# Nanobody design against a Chloroflexota CheW-like domain-containing protein

Target, a CheW-like domain-containing protein from a Chloroflexota bacterium (possibly one domain of it): MRVIFEDVVVPDVGSLDLSVPATPEIRISAVRARQLVGIYMGNYVGLFLHGQTLDELVVREDRVYWRVPVILSRGRQGRIGIVGAVDVDADTGELMLDDLLIAEIKENARNLTTRQALEPVG

Starting nanobody: EVQLVESGGGLVQPGGSLRLSCTASGMLFSRYDIGWYRQAPGNQRELAATISSGGTTKYADSVKGRFTISRDKNTVYLQMNSLKPEDTAVYYCHLLYKGYVSPDKEYWGQGTQVTVSS

The site combines an acidic loop (target Glu94 to Asp98), the following helix (Asp99 to Asn108) and neighboring strands. The binder's CDR1 meets the loop, CDR3 covers the helix and target Ile82 to Ala85, and CDR2 reaches target Asp7 and Glu61. Numbering is sequential along each chain, not by an antibody scheme.

All structures and outcomes here are predicted rather than measured. Each step mutates the working design, the best so far, and is compared with it.

## Step 1: Gly54Leu + Tyr97Lys + Tyr107Leu

These mutations are predicted to weaken binding sharply. Previously, the binder's Gly54 backbone hydrogen-bonded to target Asp7, both tyrosines lay against target Leu100, and Tyr97 also bonded to target Glu104. The variant cannot be placed reliably, so its contacts are unknown and no single mutation can be blamed.

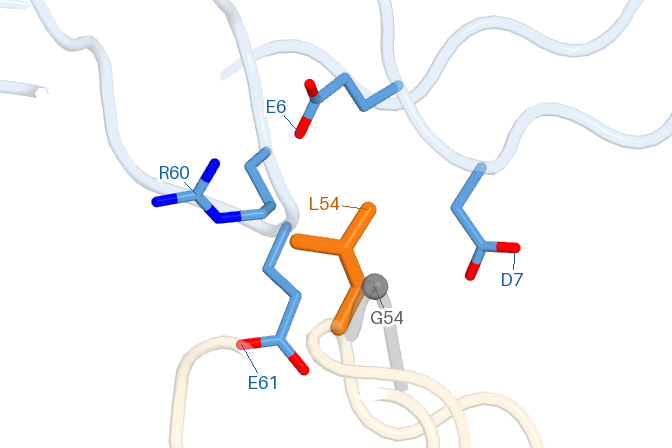
Gly54Leu is overlaid on the earlier pose near target Glu6, Asp7, Arg60 and Glu61, with the old side chain gray, the new one orange and target residues blue. Only one of the repeated predictions is pictured each time, with dashes for its possible hydrogen bonds; the text goes by what most predictions agree on, which may be fewer bonds.

## Step 2: Gly26Asn + Arg31Met

The modelled interface improves, and this becomes the working design. Binder Asn26 keeps glycine's backbone hydrogen bond to target Asp99 and adds a side-chain bond. Where binder Arg31 touched only target Met96, methionine also covers Leu97 and Asp98, suggesting that a flexible nonpolar chain suits this stretch. Binder Lys105 gains a salt bridge to target Glu104, while Tyr97 and Ser102 lose their hydrogen bonds to it.

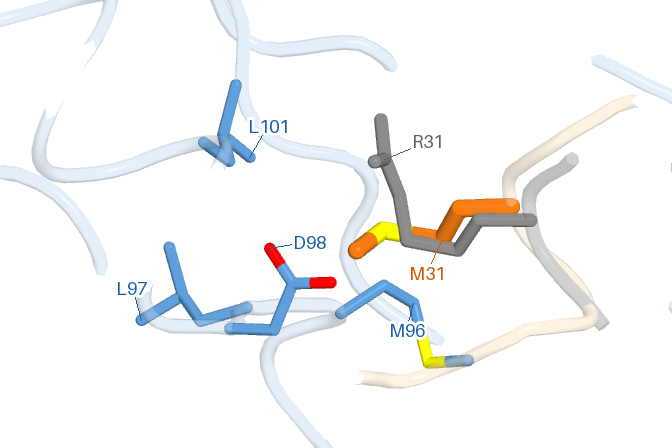
Arg31Met is shown with target Met96, Leu97, Asp98 and Leu101.

## Step 3: Asn26Arg + Leu28Lys + Ser53Lys

The variant ranks higher and is carried forward. Binder Arg26 retains the backbone bond to target Asp99. Lys28 keeps leucine's backbone bond to target Asp98, forms a salt bridge with Glu94, bonds to the Leu95 backbone and rests against Leu97. In CDR2, Lys53 turns a marginal position into a salt bridge with target Glu6, though it lies near the like-charged Arg60 and Arg67. Added positive charge plausibly complements this acidic surface.

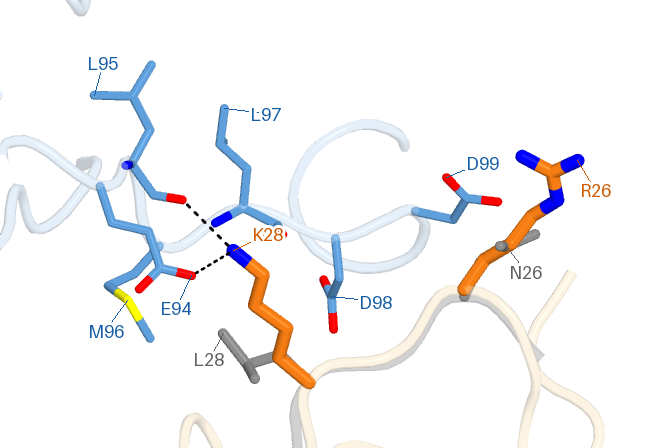
Leu28Lys and Asn26Arg appear beside target Glu94 through Asp99.

## Step 4: Lys28Asn + Ser102Leu + Tyr107Asp

This set comes out far behind in the prediction, with a different pose. Binder Asn28 only grazes target Glu94, losing lysine's hold on the loop. Leu102 finds no lasting partner where serine made light contact, and Asp107 leaves target Leu100. Shortening the lysine and replacing an aromatic ring with an acid could both contribute.

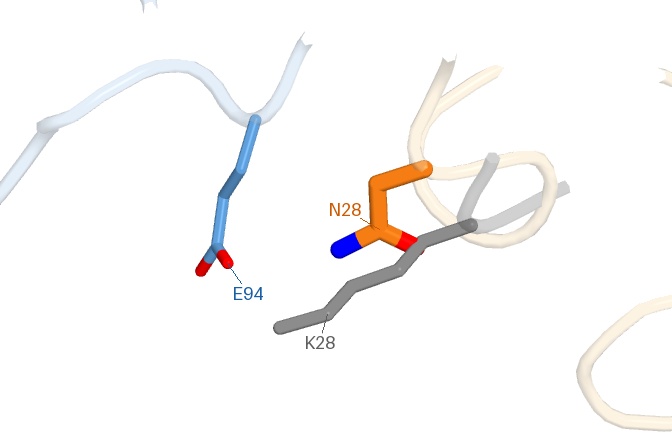
Lys28Asn is shown near target Glu94, with the old binder overlaid on the new pose.

## Step 5: Tyr32Phe + Tyr97Arg + Ser102Thr

The modelled interface deteriorates. Without its hydroxyl, binder Phe32 loses the hydrogen bond to target Asp98 and only brushes Leu100. Arg97 gives up target Leu100 but forms salt bridges with Asp98 and Glu104, and Thr102 gains contact with target Val83 and Asn108. These gains apparently fail to offset the losses, which include part of binder Lys28's grip on the loop.

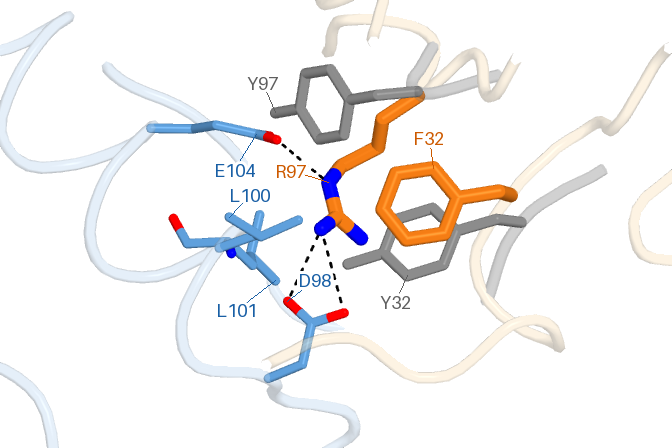
Tyr97Arg and Tyr32Phe are drawn with target Asp98, Leu100, Leu101 and Glu104.

## Step 6: Arg26Gly + Met31Arg + Tyr97Arg

Binding is predicted to diminish greatly, and the pose shifts. Binder Gly26 loses target Asp99. Arg31 pairs with that aspartate instead, abandoning methionine's contacts with target Met96 to Asp98 and Leu101. Arg97 again bridges target Asp98 and Glu104, but binder Lys28 lets go of Glu94. New charge pairs seem a poor exchange for CDR1's fit.

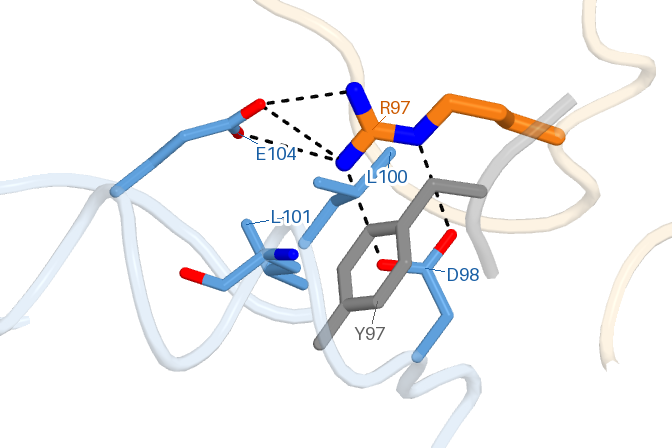
Tyr97Arg is shown near target Asp98, Leu100, Leu101 and Glu104, with the old binder overlaid on the new pose.

## Step 7: Ser52Ala + Gly54Asp + Tyr107Lys

The design ranks much lower. Binder Ser52 and Gly54 both hydrogen-bonded to target Asp7; alanine has no hydroxyl to offer, and Asp54 lies against target Glu61 instead, placing acid beside acid. Lys107 keeps little of tyrosine's contact with target Leu100. Either region could account for the drop.

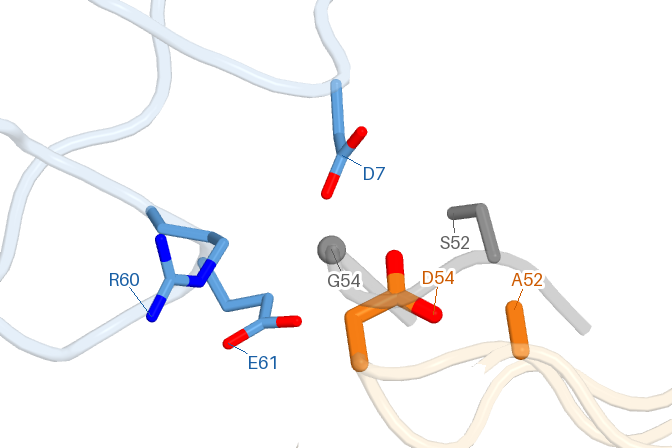
Gly54Asp and Ser52Ala appear with target Asp7, Arg60 and Glu61.

## Step 8: Arg26Gly + Lys28Phe + Met31Arg

The prediction puts this variant far behind. Binder Gly26 keeps the backbone bond to target Asp99 this time, but Phe28 retains only the Leu97 contact, losing lysine's polar links. Arg31 holds target Met96, drops methionine's other partners and approaches the like-charged Arg60. Binder Ser102 gains hydrogen bonds to the target helix, evidently without compensating.

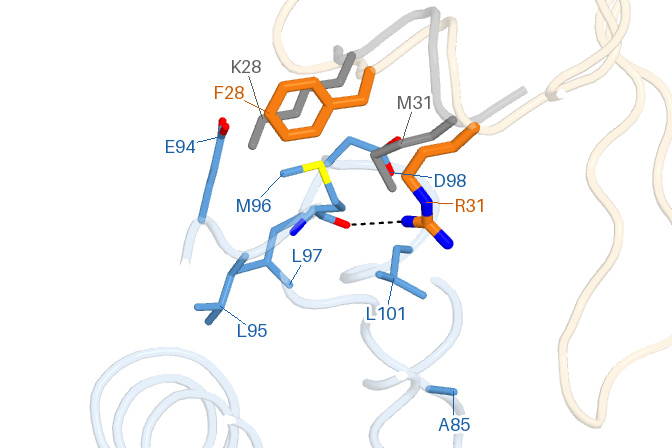
Met31Arg and Lys28Phe are shown with target Ala85, Glu94 through Asp98, and Leu101.

## Step 9: Met31His + Tyr97Asn + Val101Met

Predicted binding weakens severely, and no dependable pose emerges. Binder Met31 had covered the target loop, Tyr97 the helix, and Val101 target Ile82, Val83 and Asn108. Making the first two more polar while lengthening the third may disrupt nonpolar packing, but there are no new contacts to check this against.

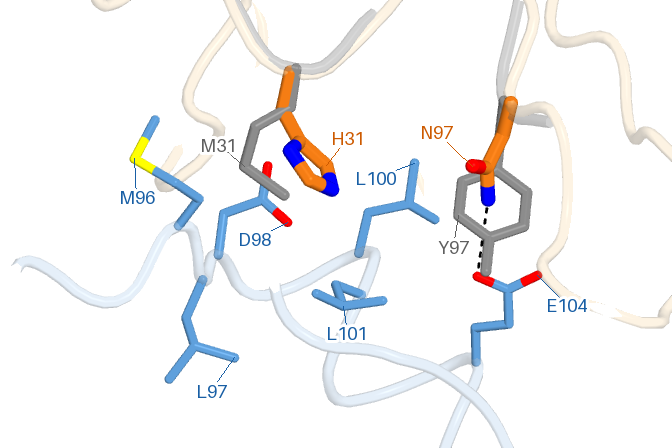
Met31His and Tyr97Asn are drawn with target Met96 to Asp98, Leu100, Leu101 and Glu104.

## Step 10: Ser30Gln + Tyr32Lys + Tyr107Arg

This combination ranks far lower, with the binder's placement uncertain. Binder Ser30 was peripheral, but both tyrosines touched target Leu100, and Tyr32 bonded to target Asp98. Charged chains are probably poor substitutes for rings around that leucine, even on an acidic target.

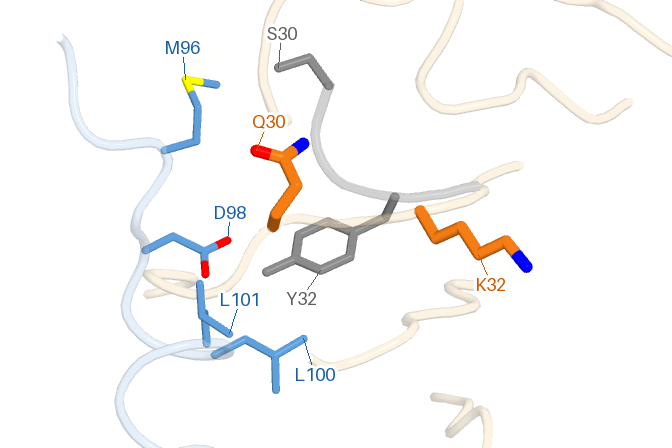
Ser30Gln and Tyr32Lys are overlaid on the earlier pose near target Met96, Asp98, Leu100 and Leu101.

## Step 11: Ser30Ile + Thr56Val

The modelled interface deteriorates markedly. Binder Ile30 loses serine's faint contacts with target Arg60 and Met96, while Val56 sits against target Asp7, which threonine only skimmed, but cannot hydrogen-bond through its side chain. Elsewhere, binder Arg26 releases target Asp99 and Lys28 loses its salt bridge to Glu94. The small local changes do not readily explain so large a fall.

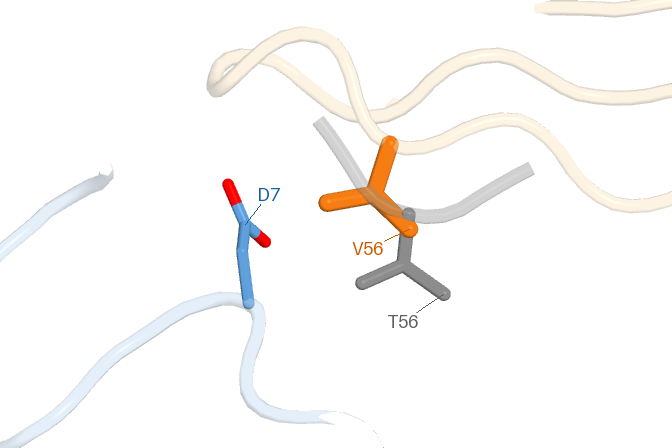
Thr56Val is shown beside target Asp7.

## Step 12: Arg26Lys + Met31Arg

The pair is predicted to diminish binding substantially. Binder Lys26 preserves the charge but loses the backbone bond to target Asp99. Arg31 keeps contact with target Met96 to Asp98 and pairs with Glu94, yet loses Leu101. Binder Lys28 meanwhile surrenders Glu94, Leu95 and Leu97 on the target, so the arginine may be displacing an existing anchor.

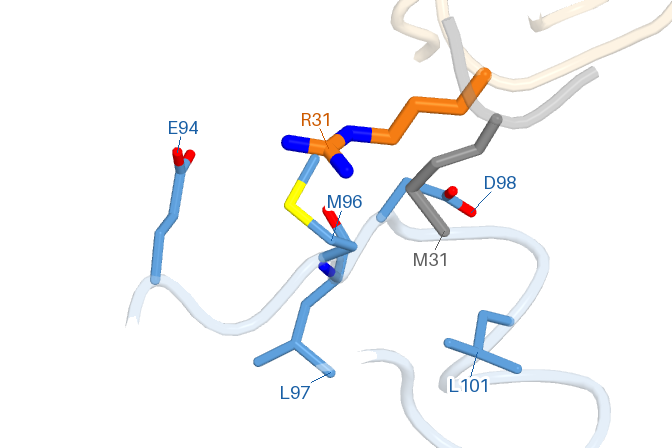
Met31Arg appears with target Glu94, Met96, Leu97, Asp98 and Leu101.

## Step 13: Tyr32Ser + Gly55Ala

This variant comes out behind in the prediction. Binder Ser32 has a hydroxyl but seems too short to replace tyrosine against target Asp98 and Leu100. Ala55 remains as marginal as glycine near target Glu61. CDR1 also rearranges: binder Lys28 takes over Arg26's backbone bond to target Asp99 and loses its Glu94 salt bridge.

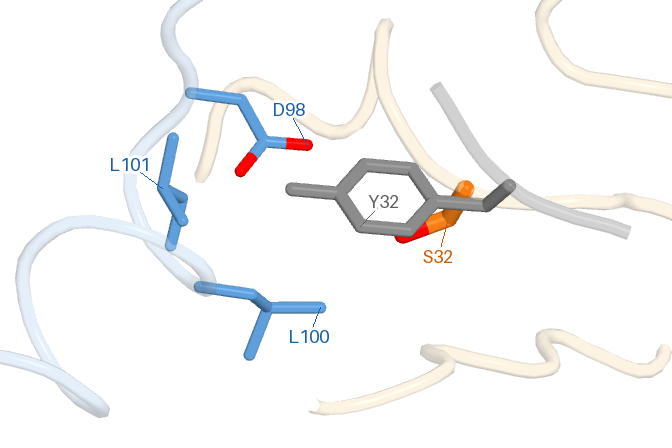
Tyr32Ser is drawn with target Asp98, Leu100 and Leu101.

## Step 14: Lys28Ile + Met31Arg

The result ranks far below the working design. Binder Ile28 scarcely reaches target Asp98 and loses lysine's other contacts. Arg31 forms a salt bridge with target Asp98 and holds Met96, but no longer covers Leu97 or Leu101. Each return to Arg31 has lost that Leu101 contact, although always alongside other mutations.

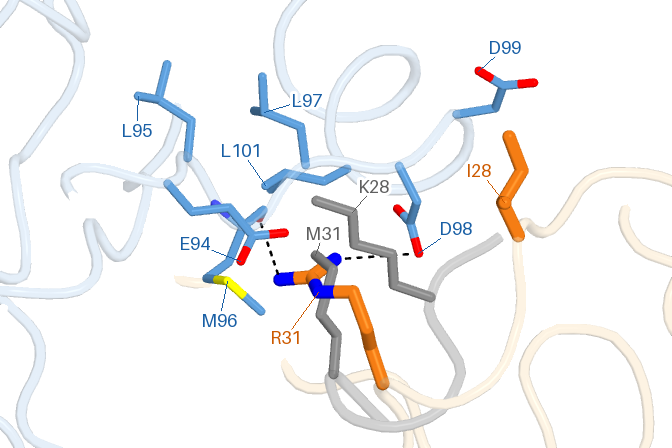
Met31Arg and Lys28Ile are shown with target Glu94 through Asp99 and Leu101.

## Step 15: Met31Val + Tyr97Ile + Ser102Asn

Modelled binding is much weaker. Binder Val31 keeps target Met96 to Asp98 but misses Leu101, and Ile97 keeps target Leu100 but misses Glu104. Asn102 gains a hydrogen bond to target Asn108, while binder Arg26 and Lys28 lose bonds to the target backbone. Short, branched side chains may lack the reach needed at 31 and 97.

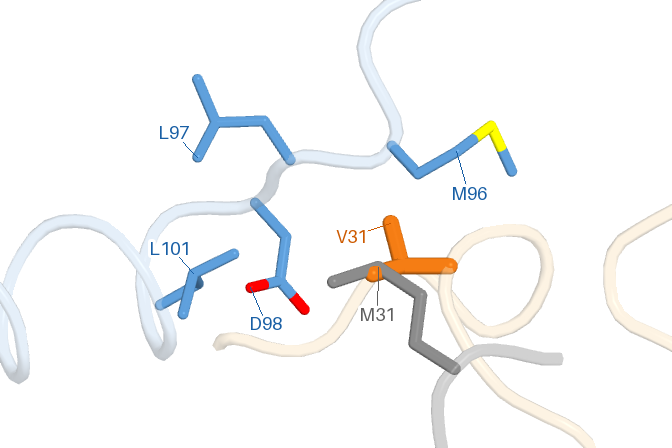
Met31Val appears with target Met96, Leu97, Asp98 and Leu101.

## Step 16: Phe29Leu + Ser30Ile + Tyr97Met

These mutations are predicted to boost binding and are kept. Binder Met97 preserves tyrosine's contacts with target Leu100 and Glu104 and adds Leu101. Position 29 still makes no sustained contact, and Ile30 just brushes target Met96. Salt bridges appear from binder Arg26 to target Asp99 and from binder Lys73 to target Glu94. Methionine's fit is a plausible cause, though not isolated. Ile30, also present in step 11, is evidently tolerated here.

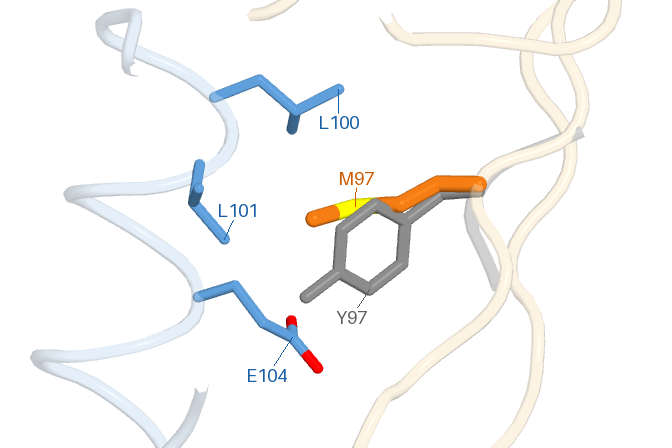
Tyr97Met is shown with target Leu100, Leu101 and Glu104.

## The final design and what the target wants

The step 16 design is the best overall. It combines the mutations of steps 2, 3 and 16, ranks far above the start and has a confidently predicted interface.

Final nanobody: EVQLVESGGGLVQPGGSLRLSCTASRMKLIMYDIGWYRQAPGNQRELAATISKGGTTKYADSVKGRFTISRDKNTVYLQMNSLKPEDTAVYYCHLLMKGYVSPDKEYWGQGTQVTVSS

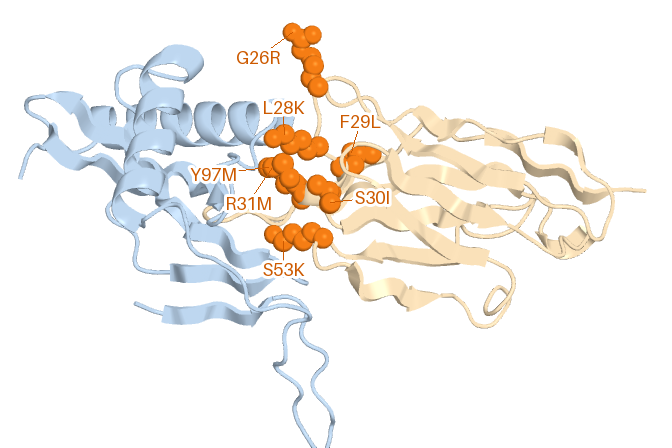
The final complex shows the target in pale blue, the binder in pale orange and side chains that differ from the start as orange spheres.

Because mutations always came in groups, preferences at single positions are inferences. The predictions favor long, positive side chains along the acidic loop and helix start: binder Arg26 at target Asp99 and Lys28 at target Glu94, both also bonding through their backbones. They favor flexible, nonpolar methionines at binder 31 and 97, each reaching target Leu101, and tyrosines at 32 and 107 against target Leu100, with Tyr32 also bonding to Asp98.

In CDR2, small residues at binder 52, 54 and 56 supply hydrogen bonds to target Asp7. Binder Lys53 is less certain, having lost its salt bridge to target Glu6 while remaining near the target's arginines. Binder Tyr100 and Val101 cover the strand around target Ile82, and Arg71 and Lys105 pair with target Glu61 and Glu104 respectively.

The predictions argue against replacing Lys28 with an uncharged residue, putting charged or short side chains at 31 and 97, removing the tyrosines at 32 and 107, or adding acid near target Glu61. Extra salt bridges appear to help only when CDR1's hold on the loop and the packing around target Leu100 and Leu101 survive.